Side-chain changes in a minibinder for a fungal hydrophobin

The target was class II hydrophobin 3 from Metarhizium robertsii.

Target sequence: APTSNTGGGSVCPSGLYSNPQCCSTVIIGVIALDCKSPSEVPRDGTDLRNICAKTGQKAACCVIPVAGQALLCETAPGA

Starting binder sequence: SNEEGLSPEQRKLARKVRRTVRESLKYVKSMGFDAKEFAKDLLGRAEKLEEEAEGKEDEEAIIIKVVARATREAAEEYLENQ

In silico complex, binder last:
Amino acid sequence: APTSNTGGGSVCPSGLYSNPQCCSTVIIGVIALDCKSPSEVPRDGTDLRNICAKTGQKAACCVIPVAGQALLCETAPGA
Amino acid sequence: SNEEGLSPEQRKLARKVRRTVRESLKYVKSMGFDAKEFAKDLLGRAEKLEEEAEGKEDEEAIIIKVVARATREAAEEYLENQ
């Protein structure tokens, strides 16, 4: 089974909101809009934020690991 | 959908949010998480957002209310069907 314990500084917490995404709009604590998987594998939350910023997007930790027009997400740590 | 006073774009957003909540709850359950507890958490988040937006009339506050209401409706629907 795949493991997600590889980052020294976790990108997203384990559990429900464990999938990093880059989203155009984040409504705090509920939903993020126009999400895409990060273009690079993020090393931690700061790295995720920097990767998403390359496309003008915000870092989010989402329930579903697949890109979508809307996803249930939380703001990524450190965002 | 039957949302009085909402623009066509706001109605579309509400439908998108409801669909997303339903899909996410289904996914969470399929992965073995407690989807019922997750749905209750979503209700609490929606309530807080509605309270934060209450009394405000700007476009951002209206969008927050639309999202929060749609989230609540989908989460409640899920809990009633369990």

Every structure and binding outcome described here was computed, not measured.

1. The first variant changed the binder's valine 17 to methionine and isoleucine 63 to tryptophan, and predicted affinity held about level. The longer Met17 kept valine's contact with target Ile31 and also reached target Leu72, while Trp63 gave up a marginal touch on target Ile27. Elsewhere, contacts were both gained and lost, perhaps cancelling out. The starting design remained the baseline, the best design so far against which each variant was judged.

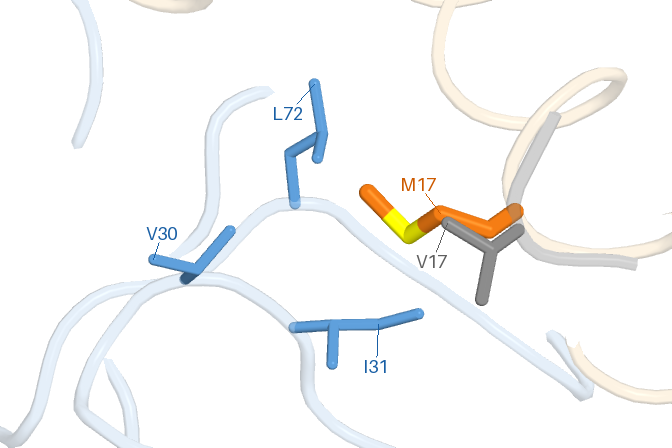
Valine 17 to methionine is shown with the old side chain in gray, the new one in orange, and target Val30, Ile31 and Leu72 in blue. Here and below, any dashes link polar atoms that lie close in one sampled model; the discussion ignores those that don't recur across predictions.

2. Changing isoleucine 64 to aspartate, in the binder's third helix, raised predicted affinity. The isoleucine had made no consistent contact, and the aspartate only grazed target Ile27. Nearby, binder Val67 gained a hydrophobic contact with target Val30, so the benefit may have been indirect. Asp64 joined the baseline.

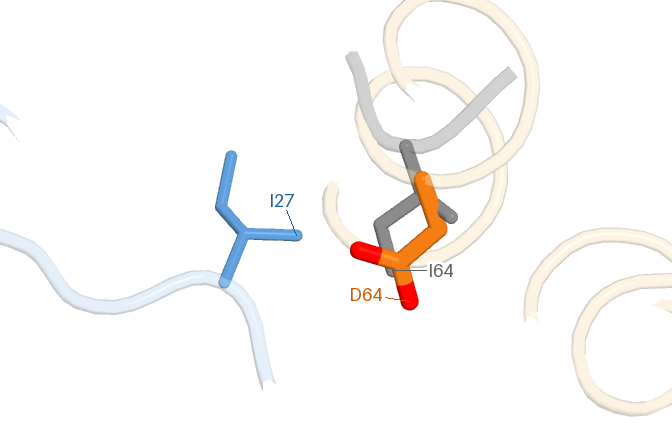
Isoleucine 64 to aspartate is shown beside target Ile27.

3. The next variant changed arginine 19 to glutamine, threonine 20 to tryptophan and phenylalanine 33 to tyrosine, and it underperformed badly in silico. The binder could not be placed reliably on the target. In the baseline, Thr20 of the first helix had nestled among target Ile31, Ala70, Leu71 and Leu72. Tryptophan may have been too large for that site, though the three changes could not be separated.

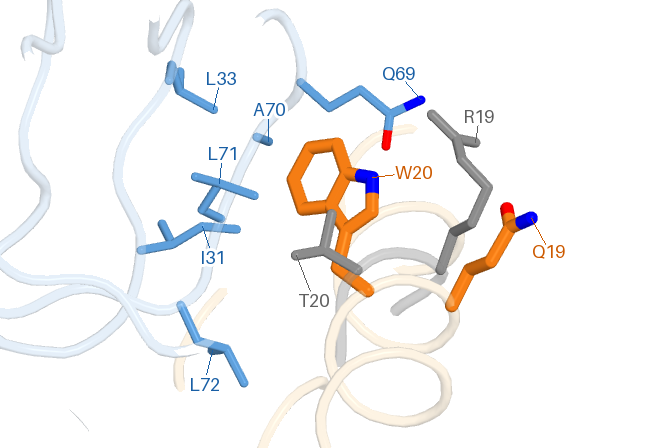
Threonine 20 to tryptophan and arginine 19 to glutamine appear with target Ile31, Gln69, Ala70, Leu71 and Leu72.

4. With arginine 45 changed to lysine in the second helix, computed binding went down. Arginine had lain against target Tyr17, formed a salt bridge with target Glu74 and hydrogen-bonded to the backbone of target Gly29. Lysine kept the salt bridge but hydrogen-bonded to Tyr17 instead, and binder Asp41 now sat near the like-charged Glu74. Positive charge alone apparently could not replace arginine's broad, branched tip.

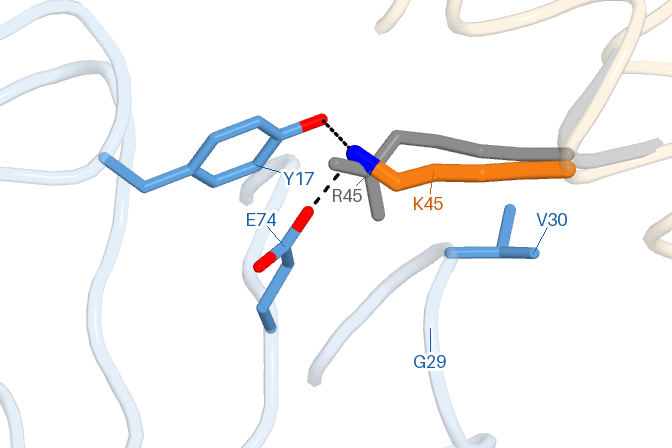
Arginine 45 to lysine is drawn with target Tyr17, Gly29, Val30 and Glu74.

5. Together, threonine 20 to phenylalanine, tyrosine 27 to isoleucine and phenylalanine 33 to tryptophan were strongly disfavored by the calculation. No dependable complex emerged. Binder Tyr27 had covered target Ile64 and Pro65, and Phe33 had met target Leu16, so several contacts were at stake. Another aromatic ring at position 20 fitted the crowding explanation without proving it.

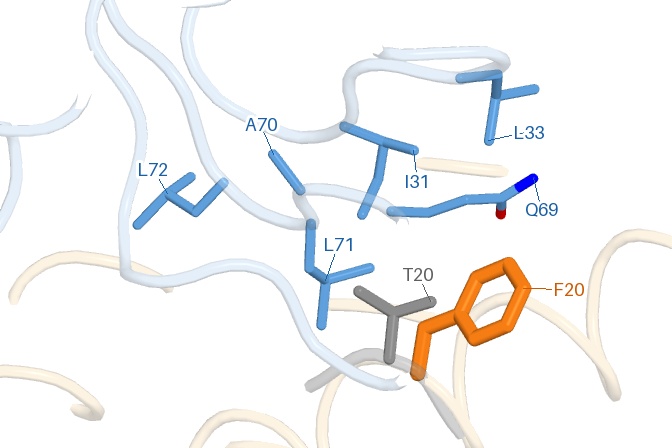
Threonine 20 to phenylalanine is shown among target Ile31, Ala70, Leu71 and Leu72.

6. When valine 17 went to tyrosine, serine 24 to leucine and leucine 42 to isoleucine, predicted affinity fell sharply. Binder Val17 had touched target Ile31, while Ser24 and Leu42 had both met target Leu72. Added bulk or altered branching could have spoiled that fit, but the new arrangement was too uncertain to tell.

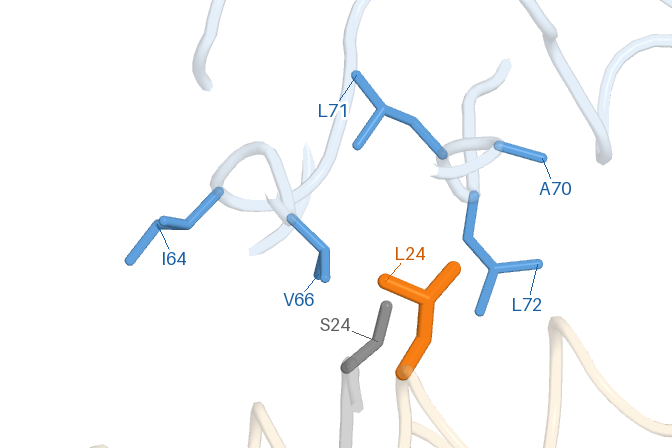
Serine 24 to leucine appears with target Ile64, Val66, Ala70, Leu71 and Leu72.

7. A variant combining tyrosine 27 to tryptophan, isoleucine 63 to lysine and valine 67 to alanine came out behind in the prediction. It yielded no trustworthy binding geometry. Binder Val67 had rested against target Ile27, Val30 and Ile31, and alanine would plausibly cover less of that hydrophobic patch, although this change was not tested alone.

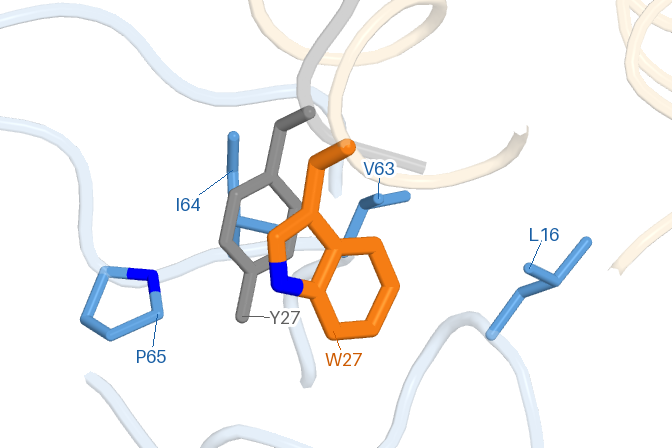
Tyrosine 27 to tryptophan is drawn beside target Leu16, Val63, Ile64 and Pro65.

8. Changing threonine 20 to glutamate, phenylalanine 33 to tyrosine and phenylalanine 38 to isoleucine lowered computed binding. The binder's placement was again unresolved. Glutamate would have brought a charge into largely nonpolar surroundings, and isoleucine replaced a ring that had spanned target Leu16, Tyr17, Val63 and Leu72. Either could have been costly.

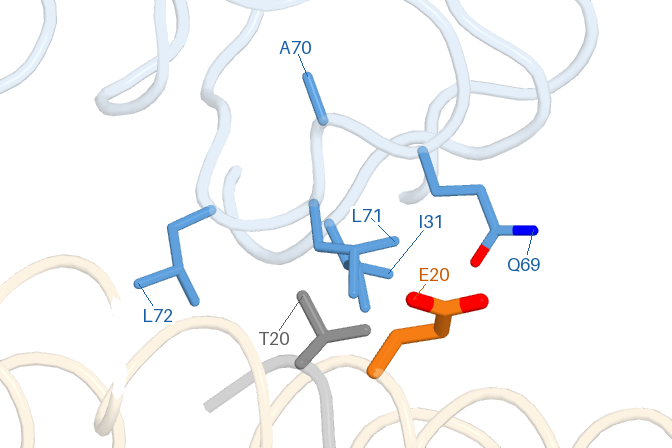
Threonine 20 to glutamate is shown with target Ile31, Gln69, Ala70, Leu71 and Leu72.

9. The single change of serine 24 to methionine underperformed in silico. The small serine had sat against target Leu72, whereas methionine left the complex without a reliable model. This suggested that there was little room for a long side chain here, in keeping with the earlier variant containing Leu24.

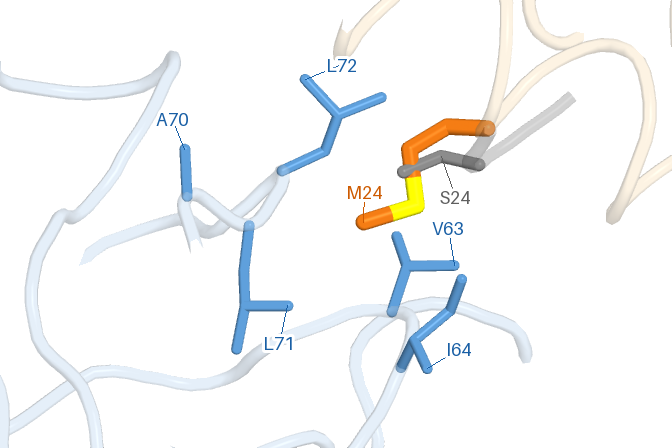
Serine 24 to methionine appears among target Val63, Ile64, Ala70, Leu71 and Leu72.

10. With glutamine 10 changed to glutamate and lysine 16 to leucine, the variant outperformed the baseline in silico. Position 10 had no lasting contact with the target before or after. Binder Lys16 had touched target Ala70, and leucine lay against both Gln69 and Ala70. A nonpolar side chain may have suited that spot better, though an indirect effect of Glu10 remained possible. Both changes were carried forward.

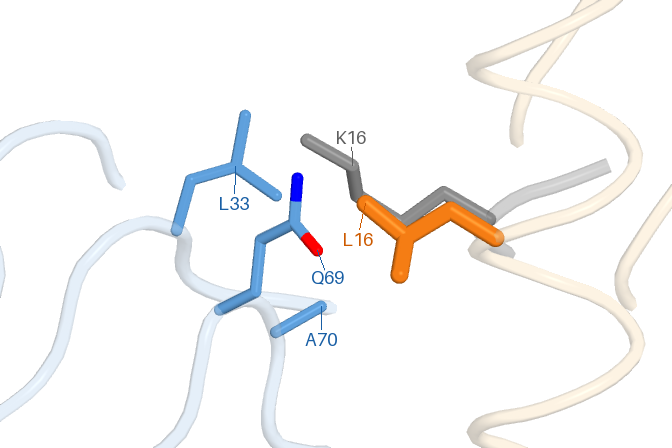
Lysine 16 to leucine is drawn with target Leu33, Gln69 and Ala70.

11. Next came serine 24 to threonine, tyrosine 27 to tryptophan and phenylalanine 33 to tyrosine, a combination favored by the calculation. With just an extra methyl group, Thr24 kept target Leu72 and added target Val63 and Ile64, apparently filling space without crowding it. Trp27 retained target Ile64 and Pro65 but lost Val63, and Tyr33 preserved the loop's contacts with target Gly15 and Leu16. All three entered the baseline, with no separate credit possible. Trp27 and Tyr33 had both appeared in disfavored variants, a reminder that a combination's result need not apply to each member.

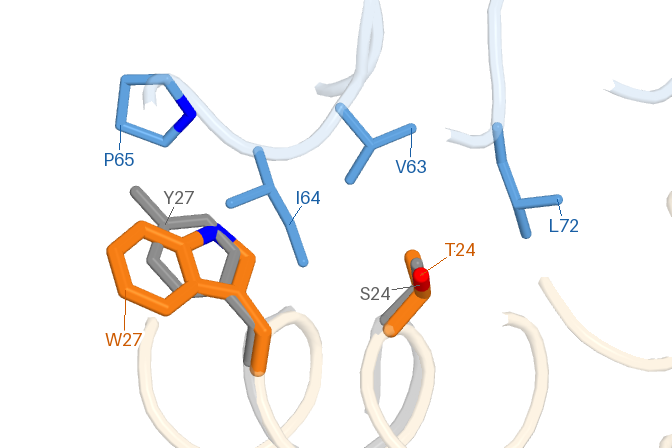
Tyrosine 27 to tryptophan and serine 24 to threonine are shown with target Val63, Ile64, Pro65 and Leu72.

12. Predicted affinity fell when tryptophan 27 was changed to arginine. Arginine hydrogen-bonded to the backbone of target Pro65 and reached target Val66, but the ring's packing over target Ile64 and Pro65 was gone. Binder Val21 also lost target Leu72, and Thr24 lost target Ile64. Broad nonpolar coverage seemed worth more here than the new hydrogen bond.

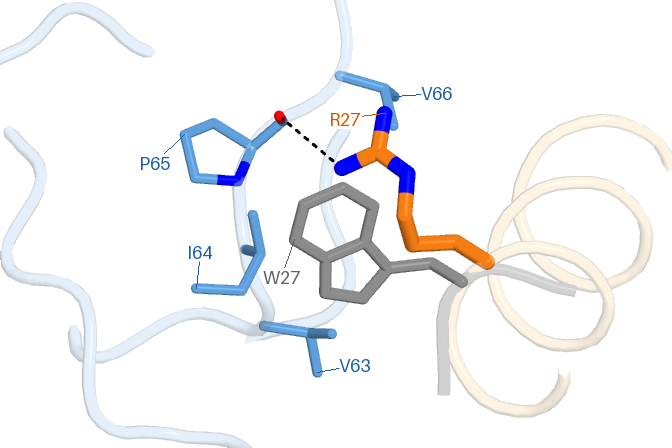
Tryptophan 27 to arginine appears beside target Val63, Ile64, Pro65 and Val66.

13. The combination of threonine 20 to leucine, glutamate 23 to valine and leucine 49 to valine came out behind in the prediction. Leu20 met the same target residues as threonine, and Val23 merely brushed target Ile64. Position 49 traded target Ile27 and Val30 for Ile28. The third helix gained contacts, but binder Leu16, Thr24 and Phe38 lost target Gln69, Ile64 and Leu72, respectively. The binder may have shifted into a poorer overall fit.

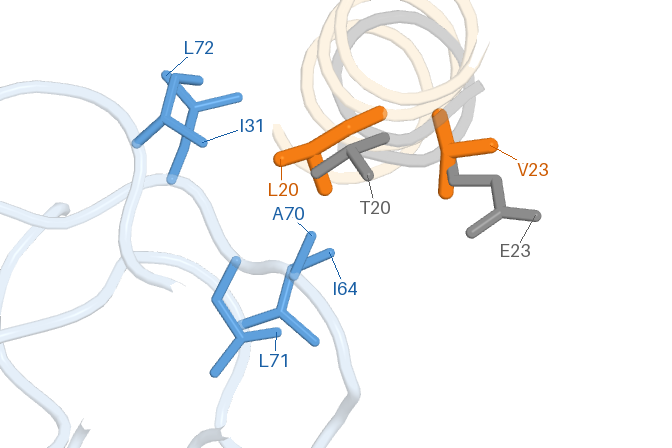
Threonine 20 to leucine and glutamate 23 to valine are drawn with target Ile31, Ile64, Ala70, Leu71 and Leu72.

14. Changing the binder's leucine 16 to serine sent computed binding steeply down. Leucine had covered target Gln69 and Ala70, while serine scarcely reached Gln69. Binder Val17 and Thr20 both lost target Ile31, and Thr20 also lost target Leu72. Gains elsewhere, including a hydrogen bond from Thr20 to the target's Ala70 backbone, did not compensate. A larger side chain at position 16 probably helped seat this stretch of helix.

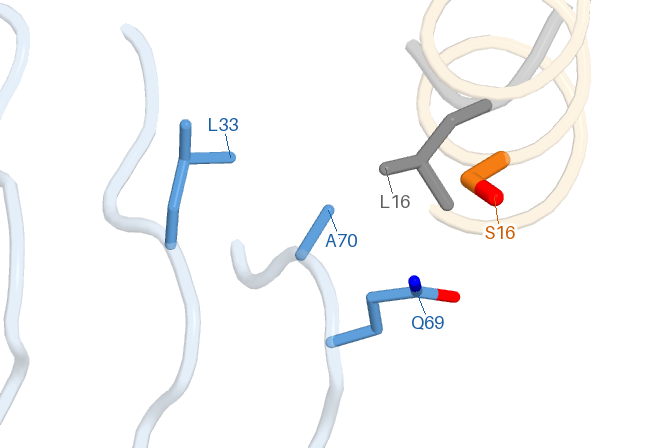
Leucine 16 to serine is shown beside target Leu33, Gln69 and Ala70.

15. A variant with glycine 44 changed to arginine, threonine 71 to isoleucine and glutamate 80 to alanine was slightly disfavored by the calculation. Positions 44 and 80 made no regular target contact, and Ile71 met target Val30 as threonine had. Scattered gains and losses elsewhere offered no clear explanation for the small drop, and the baseline stood.

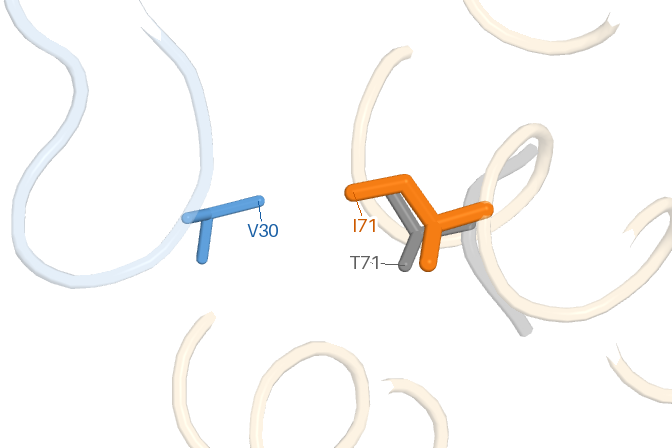
Threonine 71 to isoleucine appears with target Val30.

The best design overall was variant 11, which carried Glu10, Leu16, Thr24, Trp27, Tyr33 and Asp64. It far outperformed the starting design in silico, although its interface was predicted with only moderate confidence.

Final binder sequence: SNEEGLSPEERKLARLVRRTVRETLKWVKSMGYDAKEFAKDLLGRAEKLEEEAEGKEDEEAIIDKVVARATREAAEEYLENQ

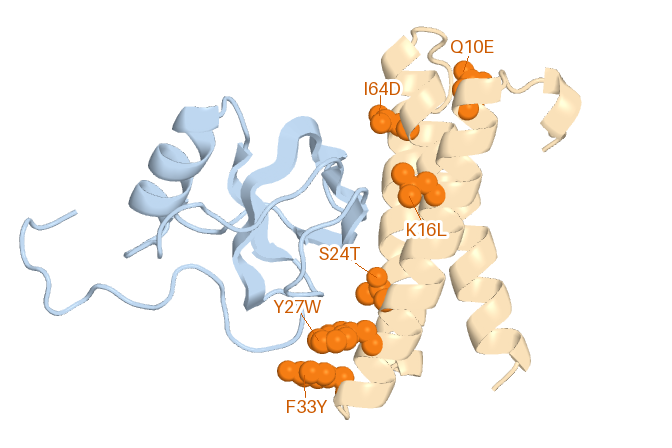
The whole final complex is shown with the target in pale blue, the binder in pale orange, and side chains that differ from the start as orange spheres.

The predictions favored a largely hydrophobic binder face with closely matched side-chain sizes. On the first helix, that meant leucine at 16 against target Gln69 and Ala70, compact threonines at 20 and 24 beside target Leu72, and an aromatic ring at 27 over target Ile64 and Pro65, supported by valines at 17, 21 and 28. Aromatic residues at binder positions 33 and 38 covered target Leu16, and binder Leu42 met target Leu72. Binder Leu49, Val67 and Thr71 gathered around target Val30, while Arg45 supplied both a salt bridge and a backbone hydrogen bond. At the margin, aspartate was preferred to isoleucine at binder position 64.

The clearest things to avoid in the binder, each disfavored by the calculation on its own, were serine at 16, methionine at 24, arginine at 27 and lysine at 45. Bulky or charged residues at 20 and smaller ones at 38, 49 or 67 also looked unpromising, though that evidence came only from combined changes.